A minibinder against the Ras-binding domain of Dictyostelium PI3-kinase 3

The surface this binder covers is a stretch of beta sheet, with adjoining loops and the edge of a helix, on the PI3K-RBD domain of phosphatidylinositol 3-kinase 3 from Dictyostelium discoideum. It is largely polar, with lysines and arginines around a small hydrophobic patch.

The target sequence is: PEFFVIRVHLFKNQTKSLRCANNHTAFSLMTILSEKLKNTTPFDPTQYRFLITGINQYVDPNVPLLSVEYIVEKIKRKGEIDLTMVE

The starting design, a helical minibinder of 86 residues, is: HKLSKKEAAELLKRLADRVMKRKGITDVKAVKKASSDMMNAPSDSSIMAFLQELAKVITQKEFDAISDKVDRAANGGGGTLDEYLN

Predicted structure:
């Protein structure tokens, strides 16, 4: 797909929905999230990574999310993609 | 202080309709079905399914503006449905 949507679980049980392009890496998405939260919950995006919620698998910050087989399978099955920010 | 799932779905639908009408986007069957499913059974899952279809037909900036408002409302931003719409 050209774009897909993920749900990111943040601090204090809050969530954020992000539209991702095919070439977005996990770090680029973390950076986008940092910019969106800079006025409320600032954080250093280099100190965090995404964990795939449910299977507790870390995502390599330097790869596109579409290179992760679990994410590709969720897209194919029209399932929900949930990631958790972890330090 | 935070909107219910029904109220969040209502907000999302109204914001999405506003953008699509402004852009002249009509008769996208997948978006209409996801919108109907969301309004008939508001839930985290139906909201996400609608967002996934909406993401295919609007720009990144439009999606961000809509999703940021809906997320803030659902996360306890303190406003009423009408306040987020106006």
């Amino acid at each position: 797909p050209e774009f897909f949507v993920i749900r990111v679980h943040l601090f204090k049980n809050q969530t954020k929905s992000l539209r991702c392009a095919n070439n977005h890496t996990a770090f680029s998405l973390m950076t986008i999230l940092s910019e969106k939260l800079k006025n409320t919950t600032p954080f250093d995006p280099t100190q965090y990574r995404f964990l795939i919620t449910g299977i507790n698998q870390y995502v390599d910050p330097n790869v596109p999310l579409l290179s992760v087989e679990y994410i590709v399978e969720k897209i194919k099955r029209k399932g929900e993609i949930d990631l958790t920010m972890v330090e | 202080h935070k909107l219910s799932k029904k109220e969040a779905a209502e907000l999302l639908k109204r914001l999405a309709d506003r953008v699509m009408k402004r852009k002249g986007i009509t008769d996208v069957k997948a978006v209409k079905k996801a919108s109907s499913d969301m309004m008939n059974a508001p839930s985290d899952s139906s909201i996400m399914a609608f967002l996934q279809e909406l993401a295919k037909v609007i720009t990144q900036k439009e999606f961000d503006a809509i999703s940021d408002k809906v997320d803030r409302a659902a996360n306890g931003g303190g406003g009423t449905l009408d306040e987020y719409l106006n």

The binder's third helix lays Met48 and Gln52 against target Val5, while the backbones of its Ala55 and Ile58 hydrogen bond to target Arg19. Its fourth helix follows the target strand from Gln14 to Arg19. All structures and effects on binding here come from computational prediction, and none is measured. Each round makes changes to the best design so far, which I call the parent.

Round one changes threonine 59 to valine, phenylalanine 63 to methionine and aspartate 71 to glutamine, and the takeaway is that predicted binding deteriorates sharply. In the parent, Thr59 only grazes target Arg19, but Phe63 rests on target Val5 and Arg19, and Asp71 pairs with target Lys16 and bonds to the backbone of Ser17. The variant cannot be placed reliably. Losing the ring or the charge could be responsible, and the parent stays.

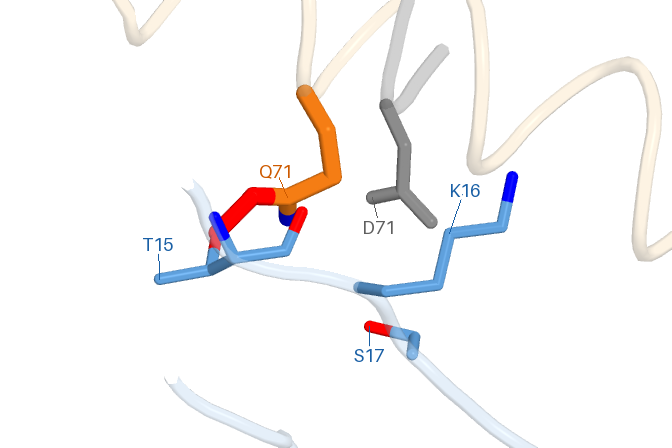
Aspartate 71 to glutamine beside target Thr15, Lys16 and Ser17, with the old side chain gray, the new one orange and target residues blue. Dashes in these pictures mark polar contacts in a single prediction; the discussion ignores those that don't recur across predictions.

When it comes to phenylalanine 63 to tryptophan, in round two, predicted binding stays about where it was. The larger ring on the fourth helix keeps target Val5 and Arg19 and also reaches Ser17 and Leu18. Elsewhere, binder Lys56 gains a salt bridge to target Glu2, while binder Asp68 loses one to target Lys36. There is evidently room for tryptophan, but without a clear benefit it is not carried forward.

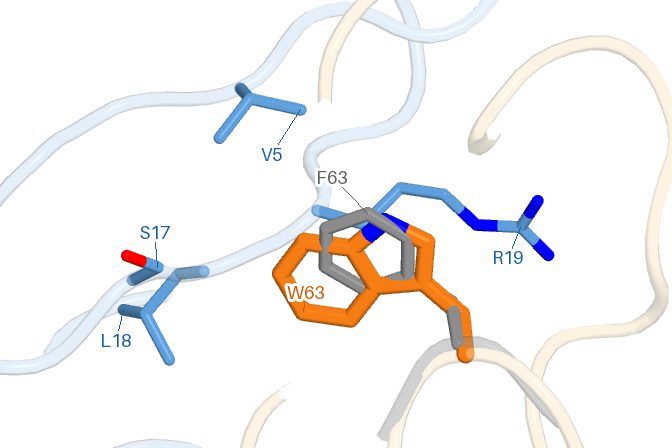
Phenylalanine 63 to tryptophan, with target Val5, Ser17, Leu18 and Arg19.

Round three evaluates glutamine 52 to arginine, aspartate 71 to glutamate and asparagine 75 to aspartate. This binder is predicted to bind far more weakly than the parent and is dropped. The parent's Gln52 lies on target Val5, and its Asp71 and Asn75 bond to the target backbone at Ser17 and Thr15. Such bonds are sensitive to reach and to donor chemistry, but with no trustworthy complex I cannot single out a cause.

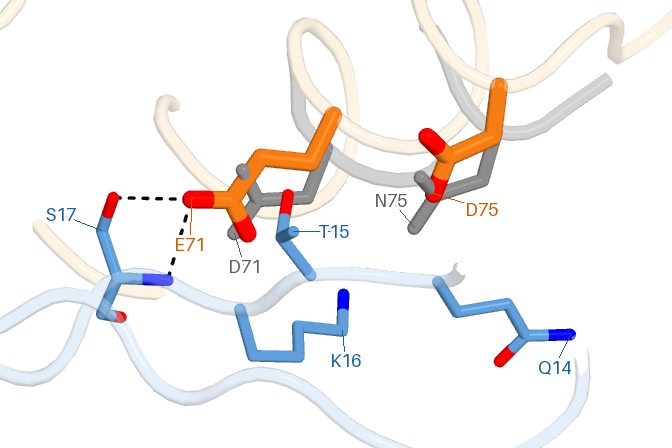
Aspartate 71 to glutamate and asparagine 75 to aspartate, with target Gln14 through Ser17.

In round four, arginine 18 to lysine, serine 43 to aspartate and leucine 81 to aspartate are computed to be strongly unfavorable, and are discarded. These sit in the binder's first helix, a loop and the fifth helix. None had a steady hold on the target, so contacts do not explain why the docking becomes uncertain. A charge in place of leucine may disturb the binder's own fold.

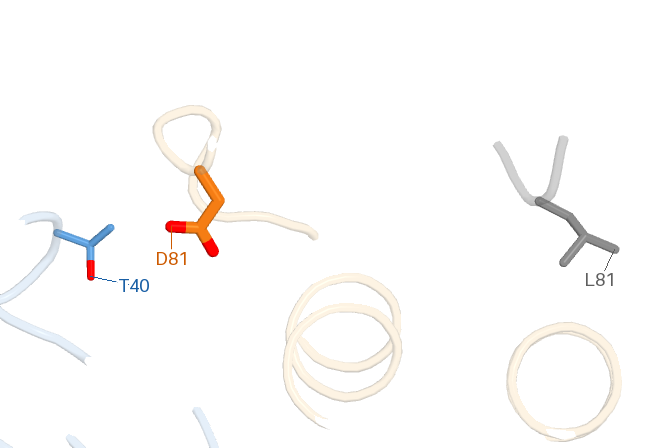
Leucine 81 to aspartate near target Thr40, with the parent overlaid on the new pose.

For round five, arginine 22 to glutamate, phenylalanine 50 to valine and leucine 51 to phenylalanine, the upshot is that predicted binding improves. Binder positions 22 and 50 make no lasting contact before or after. On the third helix, Leu51 only brushed target Val5 and Ser17, whereas Phe51 settles against Ser17. Binder Asp71 also gains packing and a hydrogen bond there, giving up its salt bridge to target Lys16. The new ring is a plausible contributor, though its effect is not isolated. All three changes enter the parent.

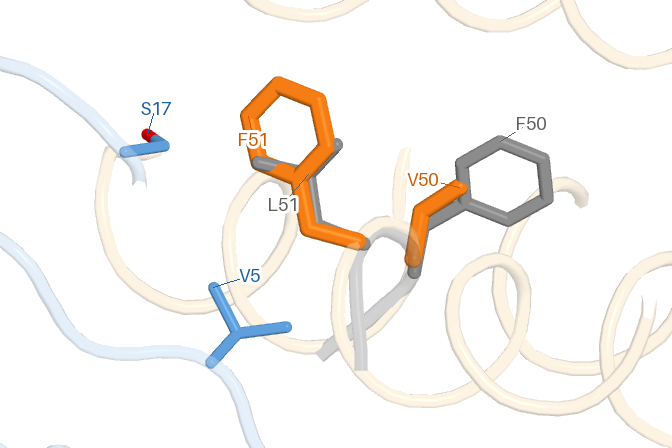
Leucine 51 to phenylalanine and phenylalanine 50 to valine, with target Val5 and Ser17.

As for round six, with methionine 48 to arginine, phenylalanine 63 to alanine and asparagine 75 to glutamine, modelled binding gets much worse. No dependable arrangement emerges, and the parent stands. Its Met48 lies against target Val5, Arg7 and Glu80, so an arginine there might be repelled by Arg7. Alanine removes the ring covering target Val5 and Arg19, and glutamine lengthens the side chain that bonds to target Thr15. Their effects cannot be separated here.

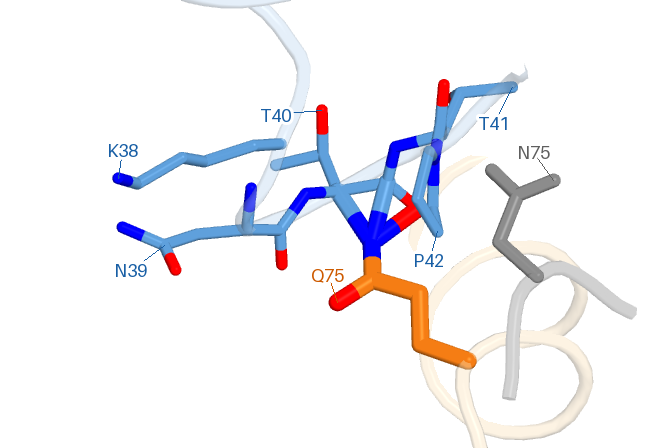
Asparagine 75 to glutamine near target Lys38 through Pro42, with the parent overlaid on the new pose.

Round seven tests glutamine 52 to leucine alone. The variant is expected to bind far more weakly than the parent and is set aside. Leucine might seem a natural partner for target Val5, yet it hardly reaches the residue that glutamine lay against. Binder Asp71 also trades its packing on target Ser17 for the Lys16 salt bridge. I infer that this third-helix site suits glutamine's slender shape and polar tip better than a branched hydrocarbon.

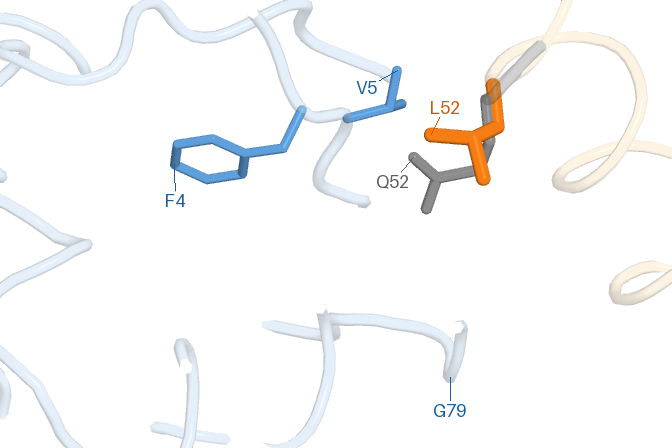
Glutamine 52 to leucine, with target Phe4, Val5 and Gly79.

In round eight, alanine 55 to tyrosine is predicted to be highly unfavorable. Binder Ala55, late in the third helix, sits against target Arg19 and hydrogen bonds to it through the backbone. With tyrosine the binder finds no convincing placement, probably because the ring cannot fit where the chains approach so closely. Alanine stays.

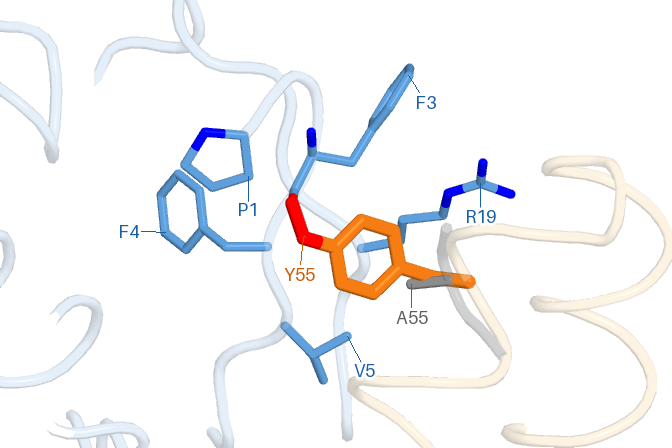
Alanine 55 to tyrosine, with target Pro1, Phe3, Phe4, Val5 and Arg19.

Round nine combines aspartate 44 to lysine, isoleucine 58 to threonine and aspartate 64 to tyrosine, and the result is that computed binding deteriorates badly. The complex is too uncertain to read, and nothing is kept. In the parent, Asp44 lies just within reach of target Arg7, the Ile58 backbone bonds to target Arg19, and Asp64 pairs with target Lys36. Removing acids that face basic residues is a likely cost, though the loop change may matter too.

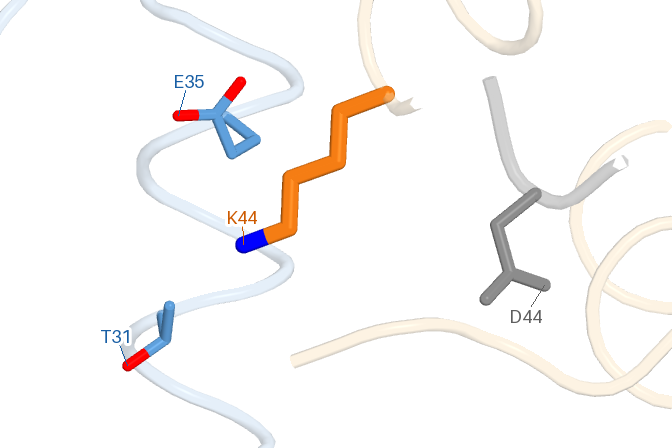
Aspartate 44 to lysine near target Thr31 and Glu35, with the parent overlaid on the new pose.

Turning to alanine 55 to glycine in round ten, predicted binding gets much worse. The backbone hydrogen bond to target Arg19 survives, but the packing against it goes with the methyl group, and a new contact between binder Lys56 and target Phe3 does not compensate. Glycine may also loosen the helix. The site seems to need a small side chain, and the parent keeps its alanine.

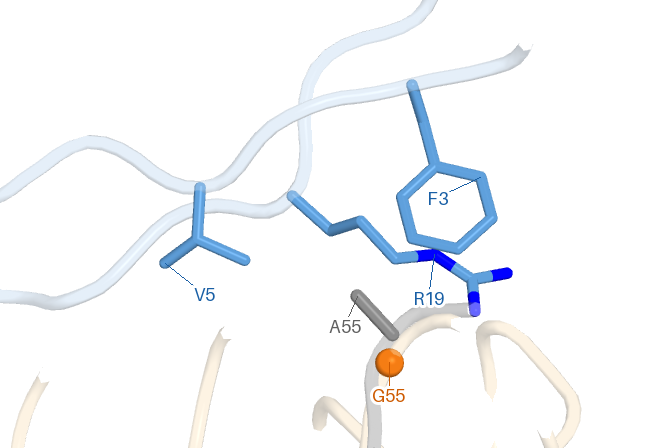
Alanine 55 to glycine, with target Phe3, Val5 and Arg19.

Round eleven evaluates serine 45 to lysine, aspartate 64 to glutamine and asparagine 75 to leucine. This binder is predicted to bind far more weakly than the parent, which is retained. Each change replaces a polar partner of the target: the hydroxyl bonded to Glu80, the acid paired with Lys36 and the amide bonded to the Thr15 backbone. Those losses may add up, but there is no reliable structure in which to check.

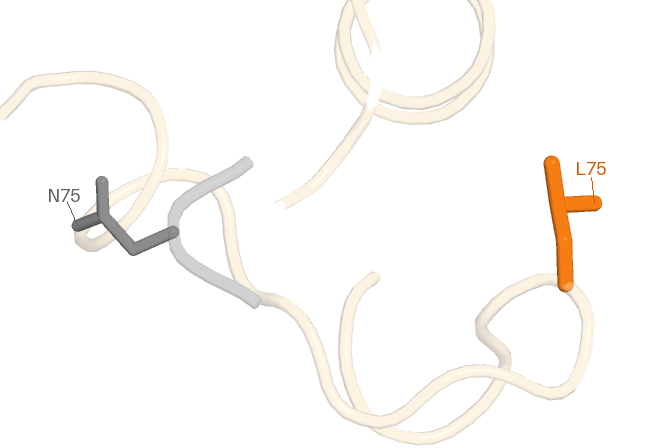
Asparagine 75 to leucine, with the parent overlaid on the new pose.

In round twelve, alanine 41 to asparagine is probably unfavorable for predicted binding, and is not adopted. Neither residue in this binder loop engages the target steadily. Binder Gln52 loses its packing on target Val5, while binder Asp71 and Asn75 gain polar contacts with target Lys16 and Gln14. Any effect is presumably indirect.

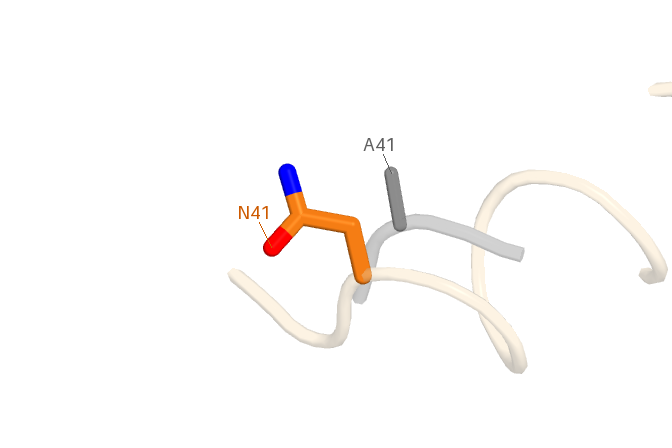
Alanine 41 to asparagine, with no target residue close enough to draw.

Round thirteen brings aspartate 37 to asparagine, methionine 39 to serine and arginine 72 to lysine, and the takeaway is that predicted binding holds about steady. These positions on the binder's second and fourth helices have no stable target contact in either form. Binder Asp71 loses its packing on target Ser17, which suggests that this contact alone matters little. The parent is unchanged.

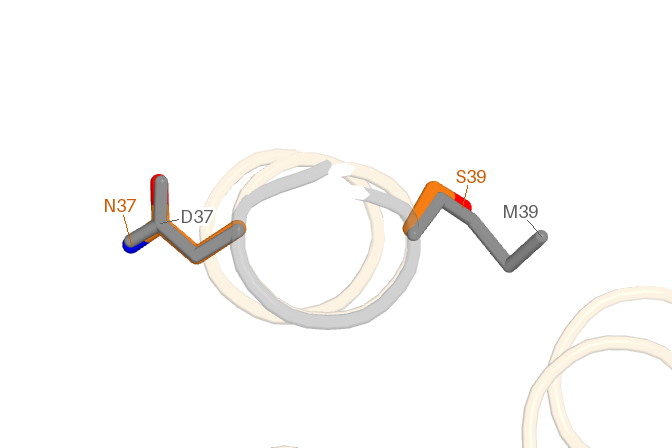
Aspartate 37 to asparagine and methionine 39 to serine, with no target residue close enough to draw.

With alanine 55 to leucine, in round fourteen, modelled binding gets far worse. Alanine's close fit against target Arg19 gives way to a complex with no well-defined arrangement, and the change is dropped. Taken with tyrosine and glycine, this points to a space about the size of a methyl group.

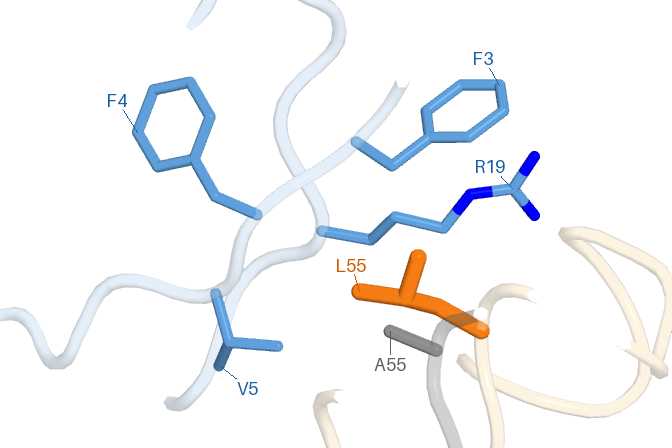
Alanine 55 to leucine, with target Phe3, Phe4, Val5 and Arg19.

Round fifteen tests lysine 56 to glutamate. This binder is predicted to bind more strongly than the parent. The lysine, at the end of the third helix, had no consistent partner. Glutamate lies against target Pro1 and Phe3 and hydrogen bonds to the backbone of Glu2 and Phe3, while binder Glu53 gains a salt bridge to target Lys78. A carboxylate can accept bonds from backbone amides as lysine cannot, which likely explains the gain. The variant becomes the parent.

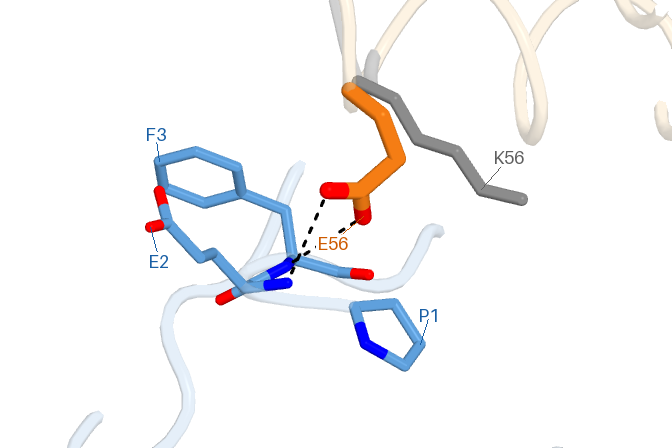
Lysine 56 to glutamate, with target Pro1, Glu2 and Phe3.

In round sixteen, methionine 48 to asparagine, phenylalanine 63 to tryptophan and asparagine 75 to glutamine are together computed to be favorable, and all are kept. Binder Asn48 retains target Glu80 but releases Val5 and Arg7. Binder Trp63 extends the old ring's coverage to target Ser17 and Leu18. Binder Gln75 preserves asparagine's contacts and adds packing and a hydrogen bond at target Thr15, while binder Asp71 stops packing on target Lys16. Tryptophan was neutral alone in an earlier parent and glutamine featured in a losing set, so the credit belongs to the combination.

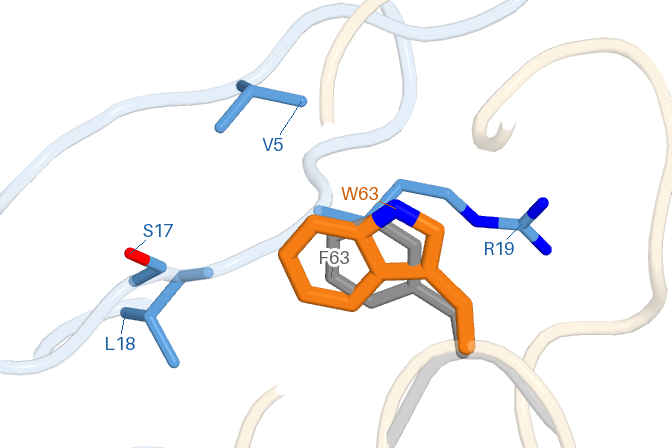
Phenylalanine 63 to tryptophan, with target Val5, Ser17, Leu18 and Arg19.

The best design overall carries the changes from rounds five, fifteen and sixteen. It is predicted to bind far better than the start, with a confidently modelled interface.

Its sequence is: HKLSKKEAAELLKRLADRVMKEKGITDVKAVKKASSDMMNAPSDSSINAVFQELAEVITQKEWDAISDKVDRAAQGGGGTLDEYLN

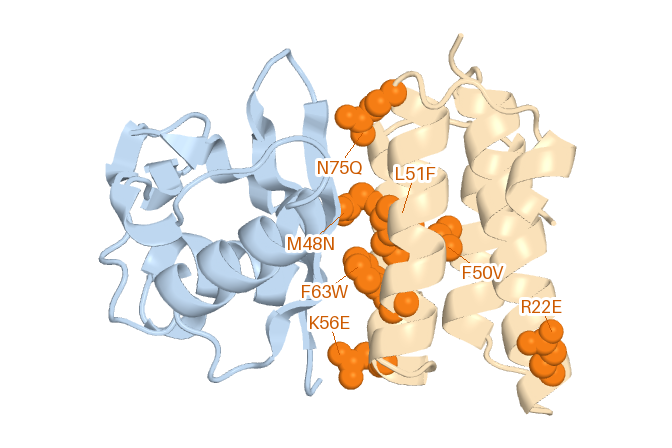
The whole final complex, with the target pale blue, the binder pale orange and side chains that differ from the start as orange spheres.

The predictions favor a binder that covers target Val5, Ser17 and Arg19 closely, with aromatic rings at binder positions 51 and 63, glutamine at 52 and alanine at 55, and with the backbone at 55 and 58 bonding to Arg19. Around that center they favor polar side chains that meet exposed target backbone: glutamate at 56, aspartate at 71 and an amide at 75. Acids at binder positions 53, 64 and 68 pair with target Lys78, Lys36 and Lys16, and serine at 45 bonds to target Glu80. Single changes give the clearest support for the choices at 52, 55 and 56. Avoid bulk or glycine at 55 and leucine at 52. On the weaker evidence of combined changes, also avoid removing the ring at 63, stripping the acids that face target lysines, or assuming that positions away from the interface are free to change.